Changing a minibinder against a Bacteroidota thioesterase

The target was 4-hydroxybenzoyl-CoA thioesterase from Bacteroidota.

Target sequence: MKRFEYFHTVTFEETNVVGNVYFSNYVKWQGTCREHFLLEKTPQVLQDMENGLALVTLGCSCNYVGELHAFDKVLIAMYLISISQNKLKLKFEYFRGENIVAQGTHEIGFFTRKEERLHPTHIPEYIVSELSFYTLAE

Starting binder: NDEEDEELIEAFEEAIEELEEAVENGDEKIDEDTEEAFETLLKAIMLAVYKADDEEFQQIFSKLAKKLVKLYNQFKER

Here is the predicted structure of the unmutated complex.
Amino acid sequence: MKRFEYFHTVTFEETNVVGNVYFSNYVKWQGTCREHFLLEKTPQVLQDMENGLALVTLGCSCNYVGELHAFDKVLIAMYLISISQNKLKLKFEYFRGENIVAQGTHEIGFFTRKEERLHPTHIPEYIVSELSFYTLAE
Amino acid sequence: NDEEDEELIEAFEEAIEELEEAVENGDEKIDEDTEEAFETLLKAIMLAVYKADDEEFQQIFSKLAKKLVKLYNQFKER
């Protein structure tokens, strides 16, 4: 259907002595991209977090196939792979121009915080509804 | 319950068939009403995935959603 797009310009800090982007920044960008999605498409999540909703990263991956360097403009595209009552899984594709340079996955579990304990909870339906438009066909 | 989910499966399959015919027979201009039909149906199917308690029905609804997305992508590529 569609993809959520986040544009990032690589900084010197994100590179290593060889000059390419240090691998861990790609995973950081997954977090940044999902947070931009939440703020832009489902801003109600901020209030729910104030009331105890917690989004917990359960796992992530990234496979690197091309390099990025300082000042490269990176398009990070996000899709929905799967969703259940309390978990969702996202796919990320990373582009320099038209060339894919990496791809990864990101799994989020939804919890509610009560008395300093985390309990699994259902994903808020407004998040499910919005993410549905980004569903990936395998 | 299982009866409600079976009825949903049939309704979703029929709606997908109607959109499939529109894609195969349609002129190339993207109709705003057709775009809304794809989005509305996809949302309904994904909510069914989310609400289903039975893993078998979850998988059936997920397959229907993926079929619909593939059909939409074919429509957009024309």
């Amino acid at each position: 259907m569609k993809r959520f797009e986040y544009f990032h310009t690589v900084t010197f800090e994100e590179t290593n002595v060889v000059g390419n982007v240090y691998f861990s920044n790609y995973v950081k960008w997954q977090g940044t991209c999902r947070e931009h999605f939440l703020l832009e498409k489902t801003p109600q999540v901020l209030q729910d977090m104030e009331n105890g909703l917690a989004l917990v990263t359960l796992g992530c991956s990234c496979n690197y196939v091309g390099e990025l360097h300082a000042f490269d403009k990176v398009l990070i595209a996000m899709y929905l792979i799967s969703i259940s009552q309390n978990k969702l899984k996202l796919k990320f594709e990373y582009f320099r121009g038209e060339n894919i340079v990496a791809q990864g996955t990101h799994e989020i579990g939804f919890f509610t915080r009560k008395e300093e304990r985390l309990h699994p909870t259902h994903i808020p339906e407004y998040i499910v509804s919005e993410l549905s438009f980004y569903t990936l066909a395998e | 319950n299982d009866e409600e989910d079976e009825e949903l499966i049939e309704a979703f399959e029929e709606a997908i068939e109607e959109l499939e015919e529109a894609v195969e027979n349609g002129d190339e201009k993207i109709d705003e009403d057709t775009e809304e039909a794809f989005e509305t149906l996809l949302k309904a199917i994904m909510l069914a995935v989310y609400k289903a308690d039975d893993e078998e029905f979850q998988q059936i609804f997920s397959k229907l959603a993926k079929k619909l997305v593939k059909l939409y992508n074919q429509f957009k590529e024309r």

All structures here were predicted, and every effect on binding was computed from them rather than measured.

1. The first candidate changed methionine 46 to tyrosine, where the binder's second helix rested against the target's Ser132. The prediction was that this may render the binder far less potent at binding than the parent, the best design so far. No reliable complex emerged, perhaps because a rigid ring could not fit where flexible methionine had.

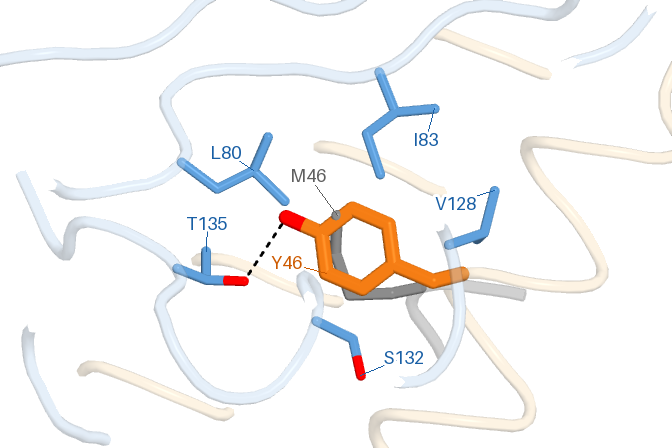
Methionine 46 to tyrosine near target Ile83, Val128 and Ser132, with the old side chain gray, the new one orange and target residues blue. Only one of the repeated predictions is pictured each time, with dashes for its possible hydrogen bonds; the description keeps to bonds found in a majority of the models.

2. Next door, the binder's Leu47 touched the target's Val128. Changing leucine 47 to tyrosine likely made a tighter binder, by prediction, and this candidate became the parent. The tyrosine lay against target Glu125 and hydrogen-bonded to it. That pairing, impossible for leucine, apparently outweighed losing binder Lys51's salt bridge to the same glutamate and binder Leu42's contact with target Thr135.

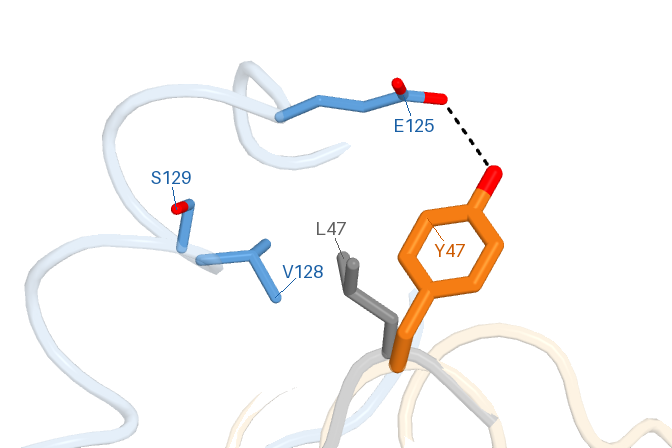
Leucine 47 to tyrosine, with target Glu125, Val128 and Ser129.

3. The change was lysine 66 to arginine, at a third-helix position touching the target's Ala137. The predicted effect on the binder's hold: looser. Arginine traded that contact for a salt bridge with the target's last residue, Glu138. A charge pair at an exposed chain end may be worth little, since water competes for both partners.

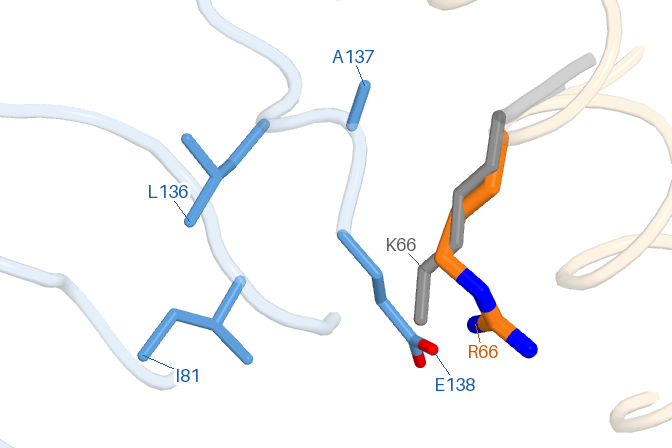
Lysine 66 to arginine, with target Ala137 and Glu138.

4. This candidate combined valine 69 to leucine with tyrosine 72 to histidine. Both original residues touched the target's Met1, and the valine also met its Thr135 and Ala137. Think of the pair as a large predicted downgrade to binding. The binder had no dependable placement. Leucine might have crowded the site, or histidine covered the methionine poorly, but their effects could not be separated.

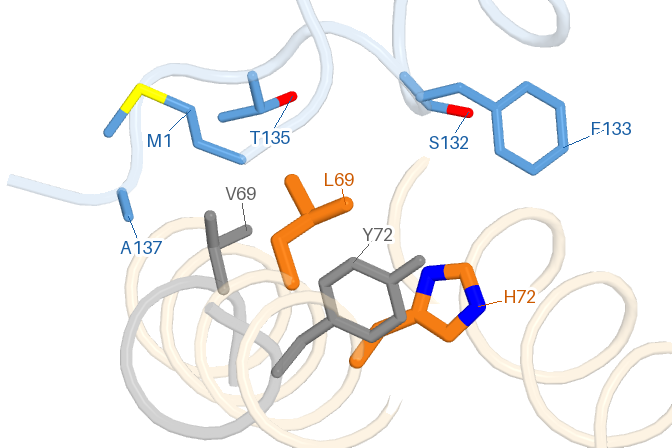
Valine 69 to leucine and tyrosine 72 to histidine, with target Met1, Thr135 and Ala137.

5. Glutamate 39 to histidine altered a second-helix residue lying against the target's Met1 and Phe133. The modelling suggested this may leave the binder less potent at binding than the parent. Histidine kept both contacts, but binder Val69 lost touch with target Met1. The ring may have disturbed the fit around that methionine.

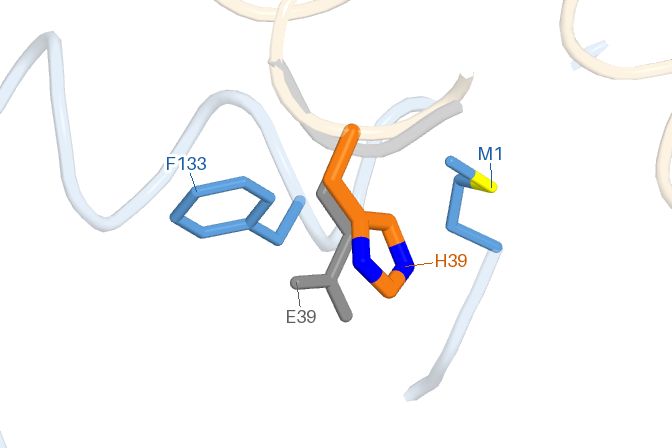
Glutamate 39 to histidine, with target Met1 and Phe133.

6. One helical turn along, the binder's Leu42 sat against the target's Met1 and Ser132. Changing leucine 42 to glutamate likely made a much looser binder in the predictions. No trustworthy complex formed. Burying a negative charge without a positive partner is costly, which probably told against glutamate here.

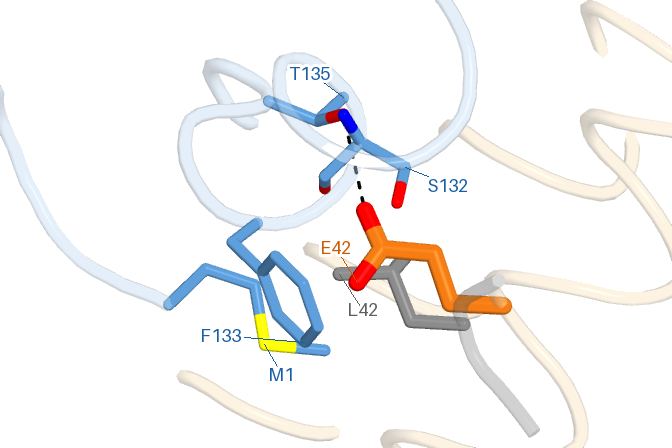
Leucine 42 to glutamate, with target Met1, Ser132, Phe133 and Thr135.

7. The change was phenylalanine 38 to arginine, replacing another second-helix neighbor of the target's Met1. The predicted effect on the binder's hold: far looser. The binder's position on the target became uncertain. Aromatic rings pair well with methionine, and a charged side chain was presumably a poor substitute.

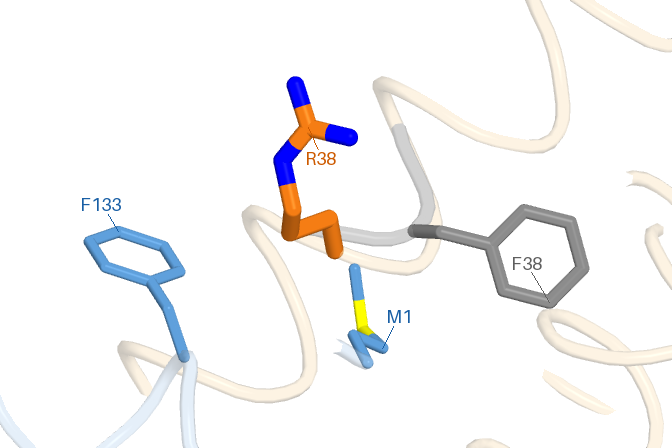
Phenylalanine 38 to arginine, laid onto the parent's pose, with target Met1 and Phe133.

8. Valine 49 to phenylalanine enlarged a residue late in the second helix that only grazed the target's Ile83. Think of it as a steep downgrade to predicted binding. The model found no convincing arrangement of the two proteins. Light contact need not mean spare room, and the ring may simply have been too big.

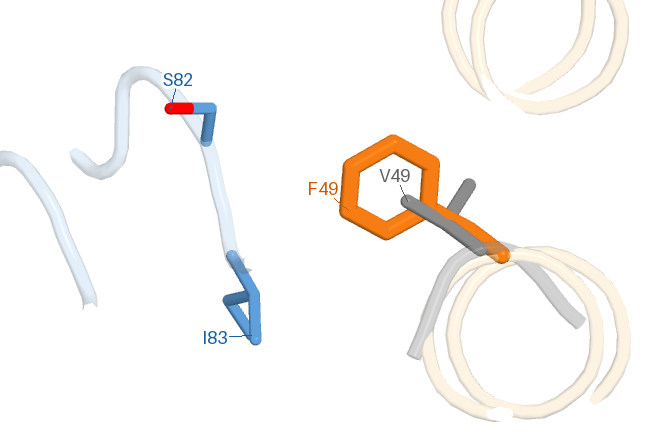
Valine 49 to phenylalanine, with target Ser82 and Ile83.

9. Methionine 46 to valine revisited a residue that now touched the target's Ser132 and Thr135. The computed outcome was that it may render the binder more potent at binding, so this candidate became the parent. Valine kept only the Ser132 contact. Taken with the tyrosine result, this suggested a tight spot where a compact side chain let the helix sit more comfortably.

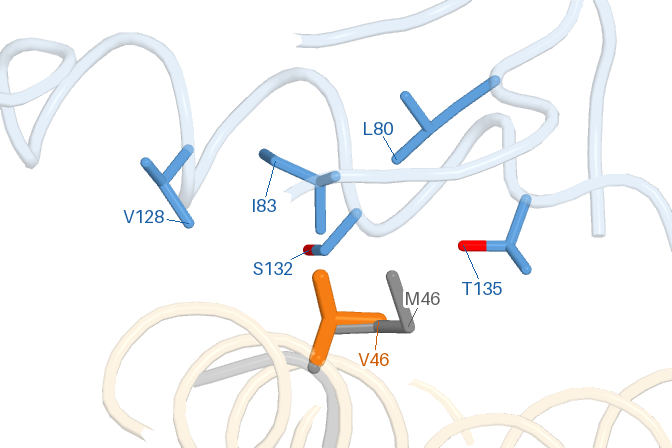
Methionine 46 to valine, with target Ile83, Val128, Ser132 and Thr135.

10. Lysine 66 to arginine was tried on the new parent, whose lysine still touched the target's Ala137. By prediction, it likely made a looser binder. Arginine again swapped that contact for a salt bridge with target Glu138, and again the trade seemed not to pay.

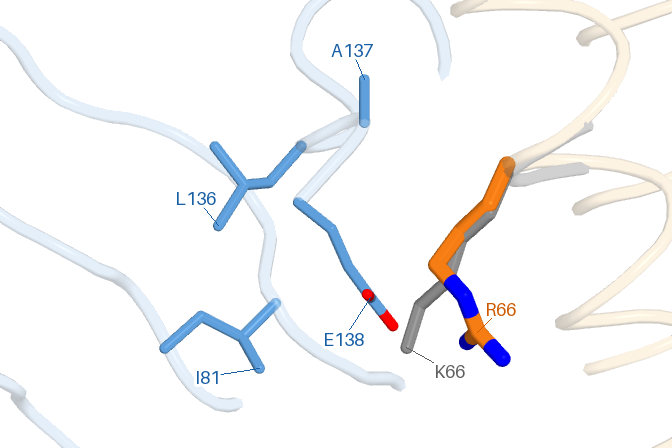
Lysine 66 to arginine, with target Ile81, Ala137 and Glu138.

11. The change was valine 69 to alanine, trimming the binder residue that met the target's Met1, Thr135 and Ala137. The predicted effect on the hold: much looser. Alanine kept those neighbors, but binder Phe38 and Glu39 lost target Met1. Binder Lys66 shifted from target Ala137 to Glu138, forming a backbone hydrogen bond, and binder Asn73 bonded to Met1's backbone. Valine's bulk had probably supported nonpolar packing that these bonds could not replace.

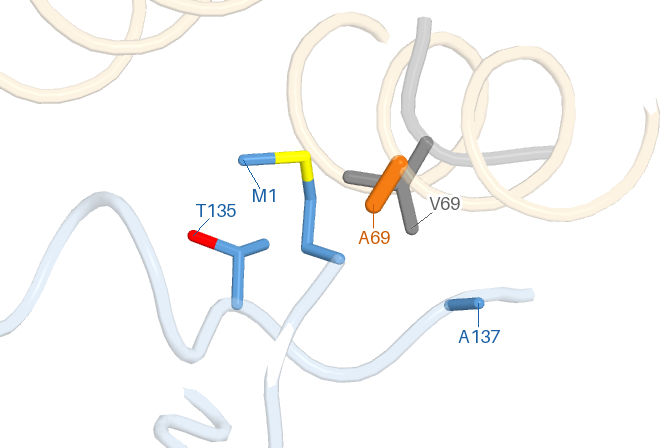
Valine 69 to alanine, with target Met1, Thr135 and Ala137.

12. This candidate paired alanine 15 to glutamate, in the first helix, with serine 62 to asparagine, in the third. Neither original residue consistently touched the target. Think of the combination as a major downgrade in modelled binding. The glutamate stayed clear of the target and the asparagine just brushed its Ile81, so the contacts did not explain the drop.

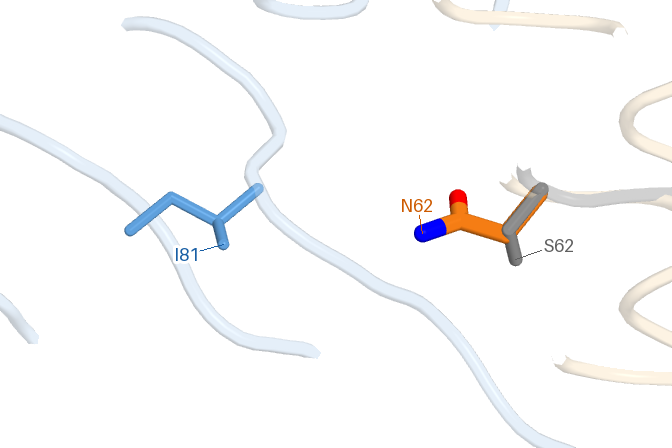
Serine 62 to asparagine, with target Ile81.

13. Serine 62 to asparagine returned, this time with lysine 66 to arginine. The serine had no lasting target contact, while the lysine touched the target's Ala137. Together they may render the binder less potent at binding, according to the prediction. Asparagine skimmed target Ile81 and Ser82, and arginine lay against Ala137 and Glu138 with no salt bridge. Arginine alone had already lost ground, so asparagine's share was unclear.

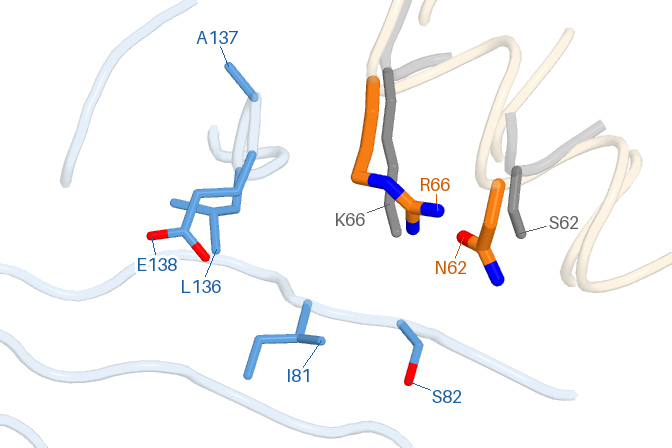
Serine 62 to asparagine and lysine 66 to arginine, with target Ile81, Ser82, Ala137 and Glu138.

14. The binder's Lys43, in the second helix, hydrogen-bonded to the target's Ser129 and lay against its Phe133. Changing lysine 43 to glycine likely made a far looser binder, as modelled. Glycine managed only a faint contact with target Ser132, and binder Phe38 lost target Met1. Removing both the bond and the packing probably hurt, and glycine also tends to destabilize helices.

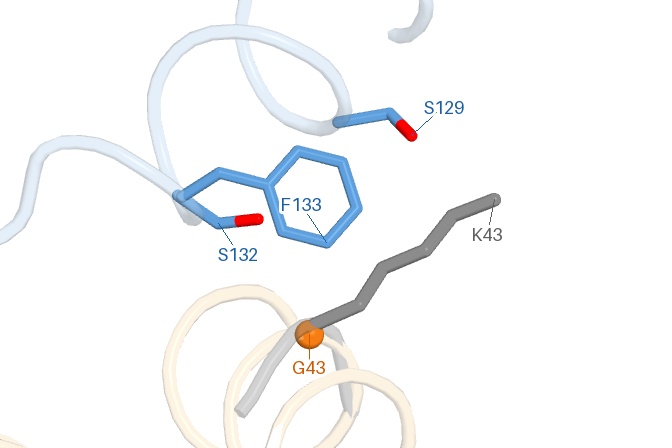
Lysine 43 to glycine, with target Ser129, Ser132 and Phe133.

15. The change was lysine 66 to tryptophan, again beside the target's Ala137. The predicted effect on the binder's hold: far looser. Tryptophan touched target Ala137 and Glu138, but binder Phe38 and Val69 lost target Met1, and binder Lys43 lost target Phe133. The broad ring may have levered the binder away from that patch.

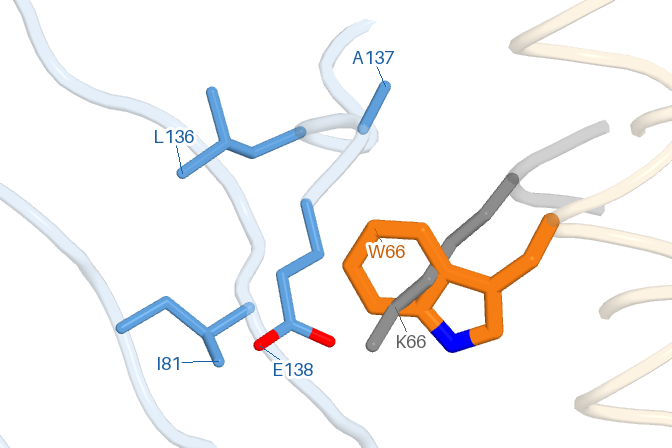
Lysine 66 to tryptophan, with target Leu136, Ala137 and Glu138.

16. Phenylalanine 38 to asparagine put a small, neutral residue in place of the ring touching the target's Met1. Think of this as a large downgrade to expected binding. As with arginine, no credible complex appeared. Two different polar replacements had now fared badly, suggesting that a nonpolar ring mattered, whether for meeting the target or supporting the binder's own fold.

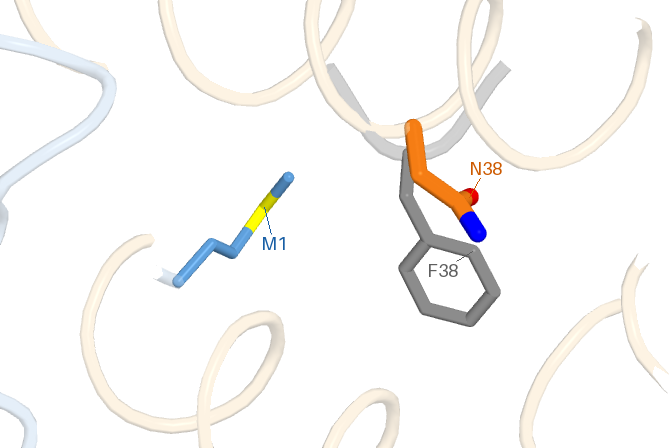
Phenylalanine 38 to asparagine, laid onto the parent's pose, with target Met1.

17. This candidate joined valine 49 to alanine with lysine 66 to arginine. In the parent, the valine rested on the target's Ile83 and the lysine on its Ala137. The pair may render the binder more potent at binding, by prediction, and both changes were kept. Alanine lightly touched target Ile83 and Ser84. Arginine reached target Ile81, Leu136 and Glu138, hydrogen-bonding to Ile81's backbone and making a backbone-to-backbone bond with Glu138. Binder Gln58 now met target Ser84, while binder Ser62 touched Ser82 and bonded to Ile83's backbone. The smaller residue 49 may have let the third helix approach this target strand, giving arginine partners it had lacked. Alanine was never tried alone, however, so the credit belonged to the pair.

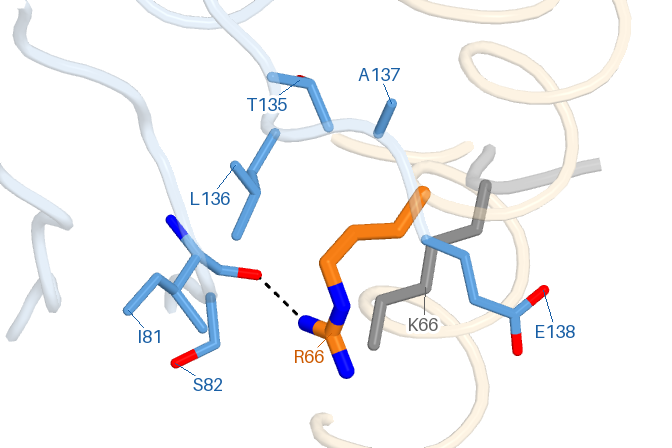
Lysine 66 to arginine, with target Ile81, Ser82, Leu136 and Glu138.

That candidate was the best overall, with a confidently modelled interface and predicted binding far better than the start's. It carried methionine 46 to valine, leucine 47 to tyrosine, valine 49 to alanine and lysine 66 to arginine.

Final binder: NDEEDEELIEAFEEAIEELEEAVENGDEKIDEDTEEAFETLLKAIVYAAYKADDEEFQQIFSKLARKLVKLYNQFKER

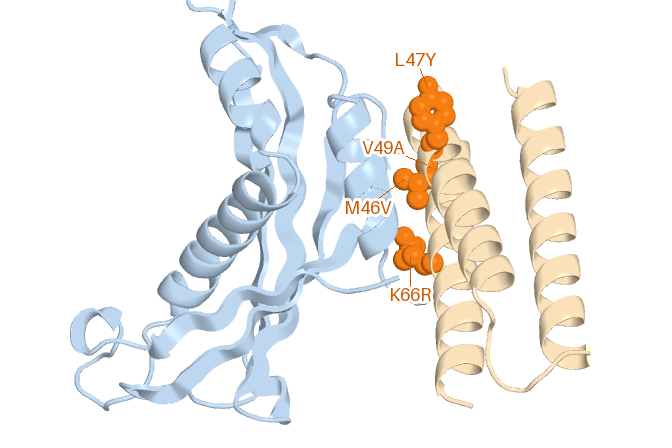
The final complex, with the target pale blue, the binder pale orange and the side chains that differ from the start as orange spheres.

The predictions favored nonpolar cover around the target's Met1, supplied by binder Phe38, Leu42, Val69 and Tyr72. Along the target helix from Glu125 to Phe133, they favored a compact valine at binder position 46 and side chains that both pack and hydrogen-bond: Lys43 for target Ser129 and Tyr47 for target Glu125. Glutamate was preferred to histidine at 39. Binder Tyr50 and Asp53 held contacts with target Gln85 in both the starting and final designs, though neither was varied.

At the target strand from Ile81 to Ser84, the predictions favored binder Ala49 together with Arg66, with Ser62 and Arg66 bonding to the target's backbone. They disfavored arginine at 66 while valine remained at 49, large rings at 46, 49 or 66, polar replacements at 38 or 42, and cutting back the side chains at 43 or 69.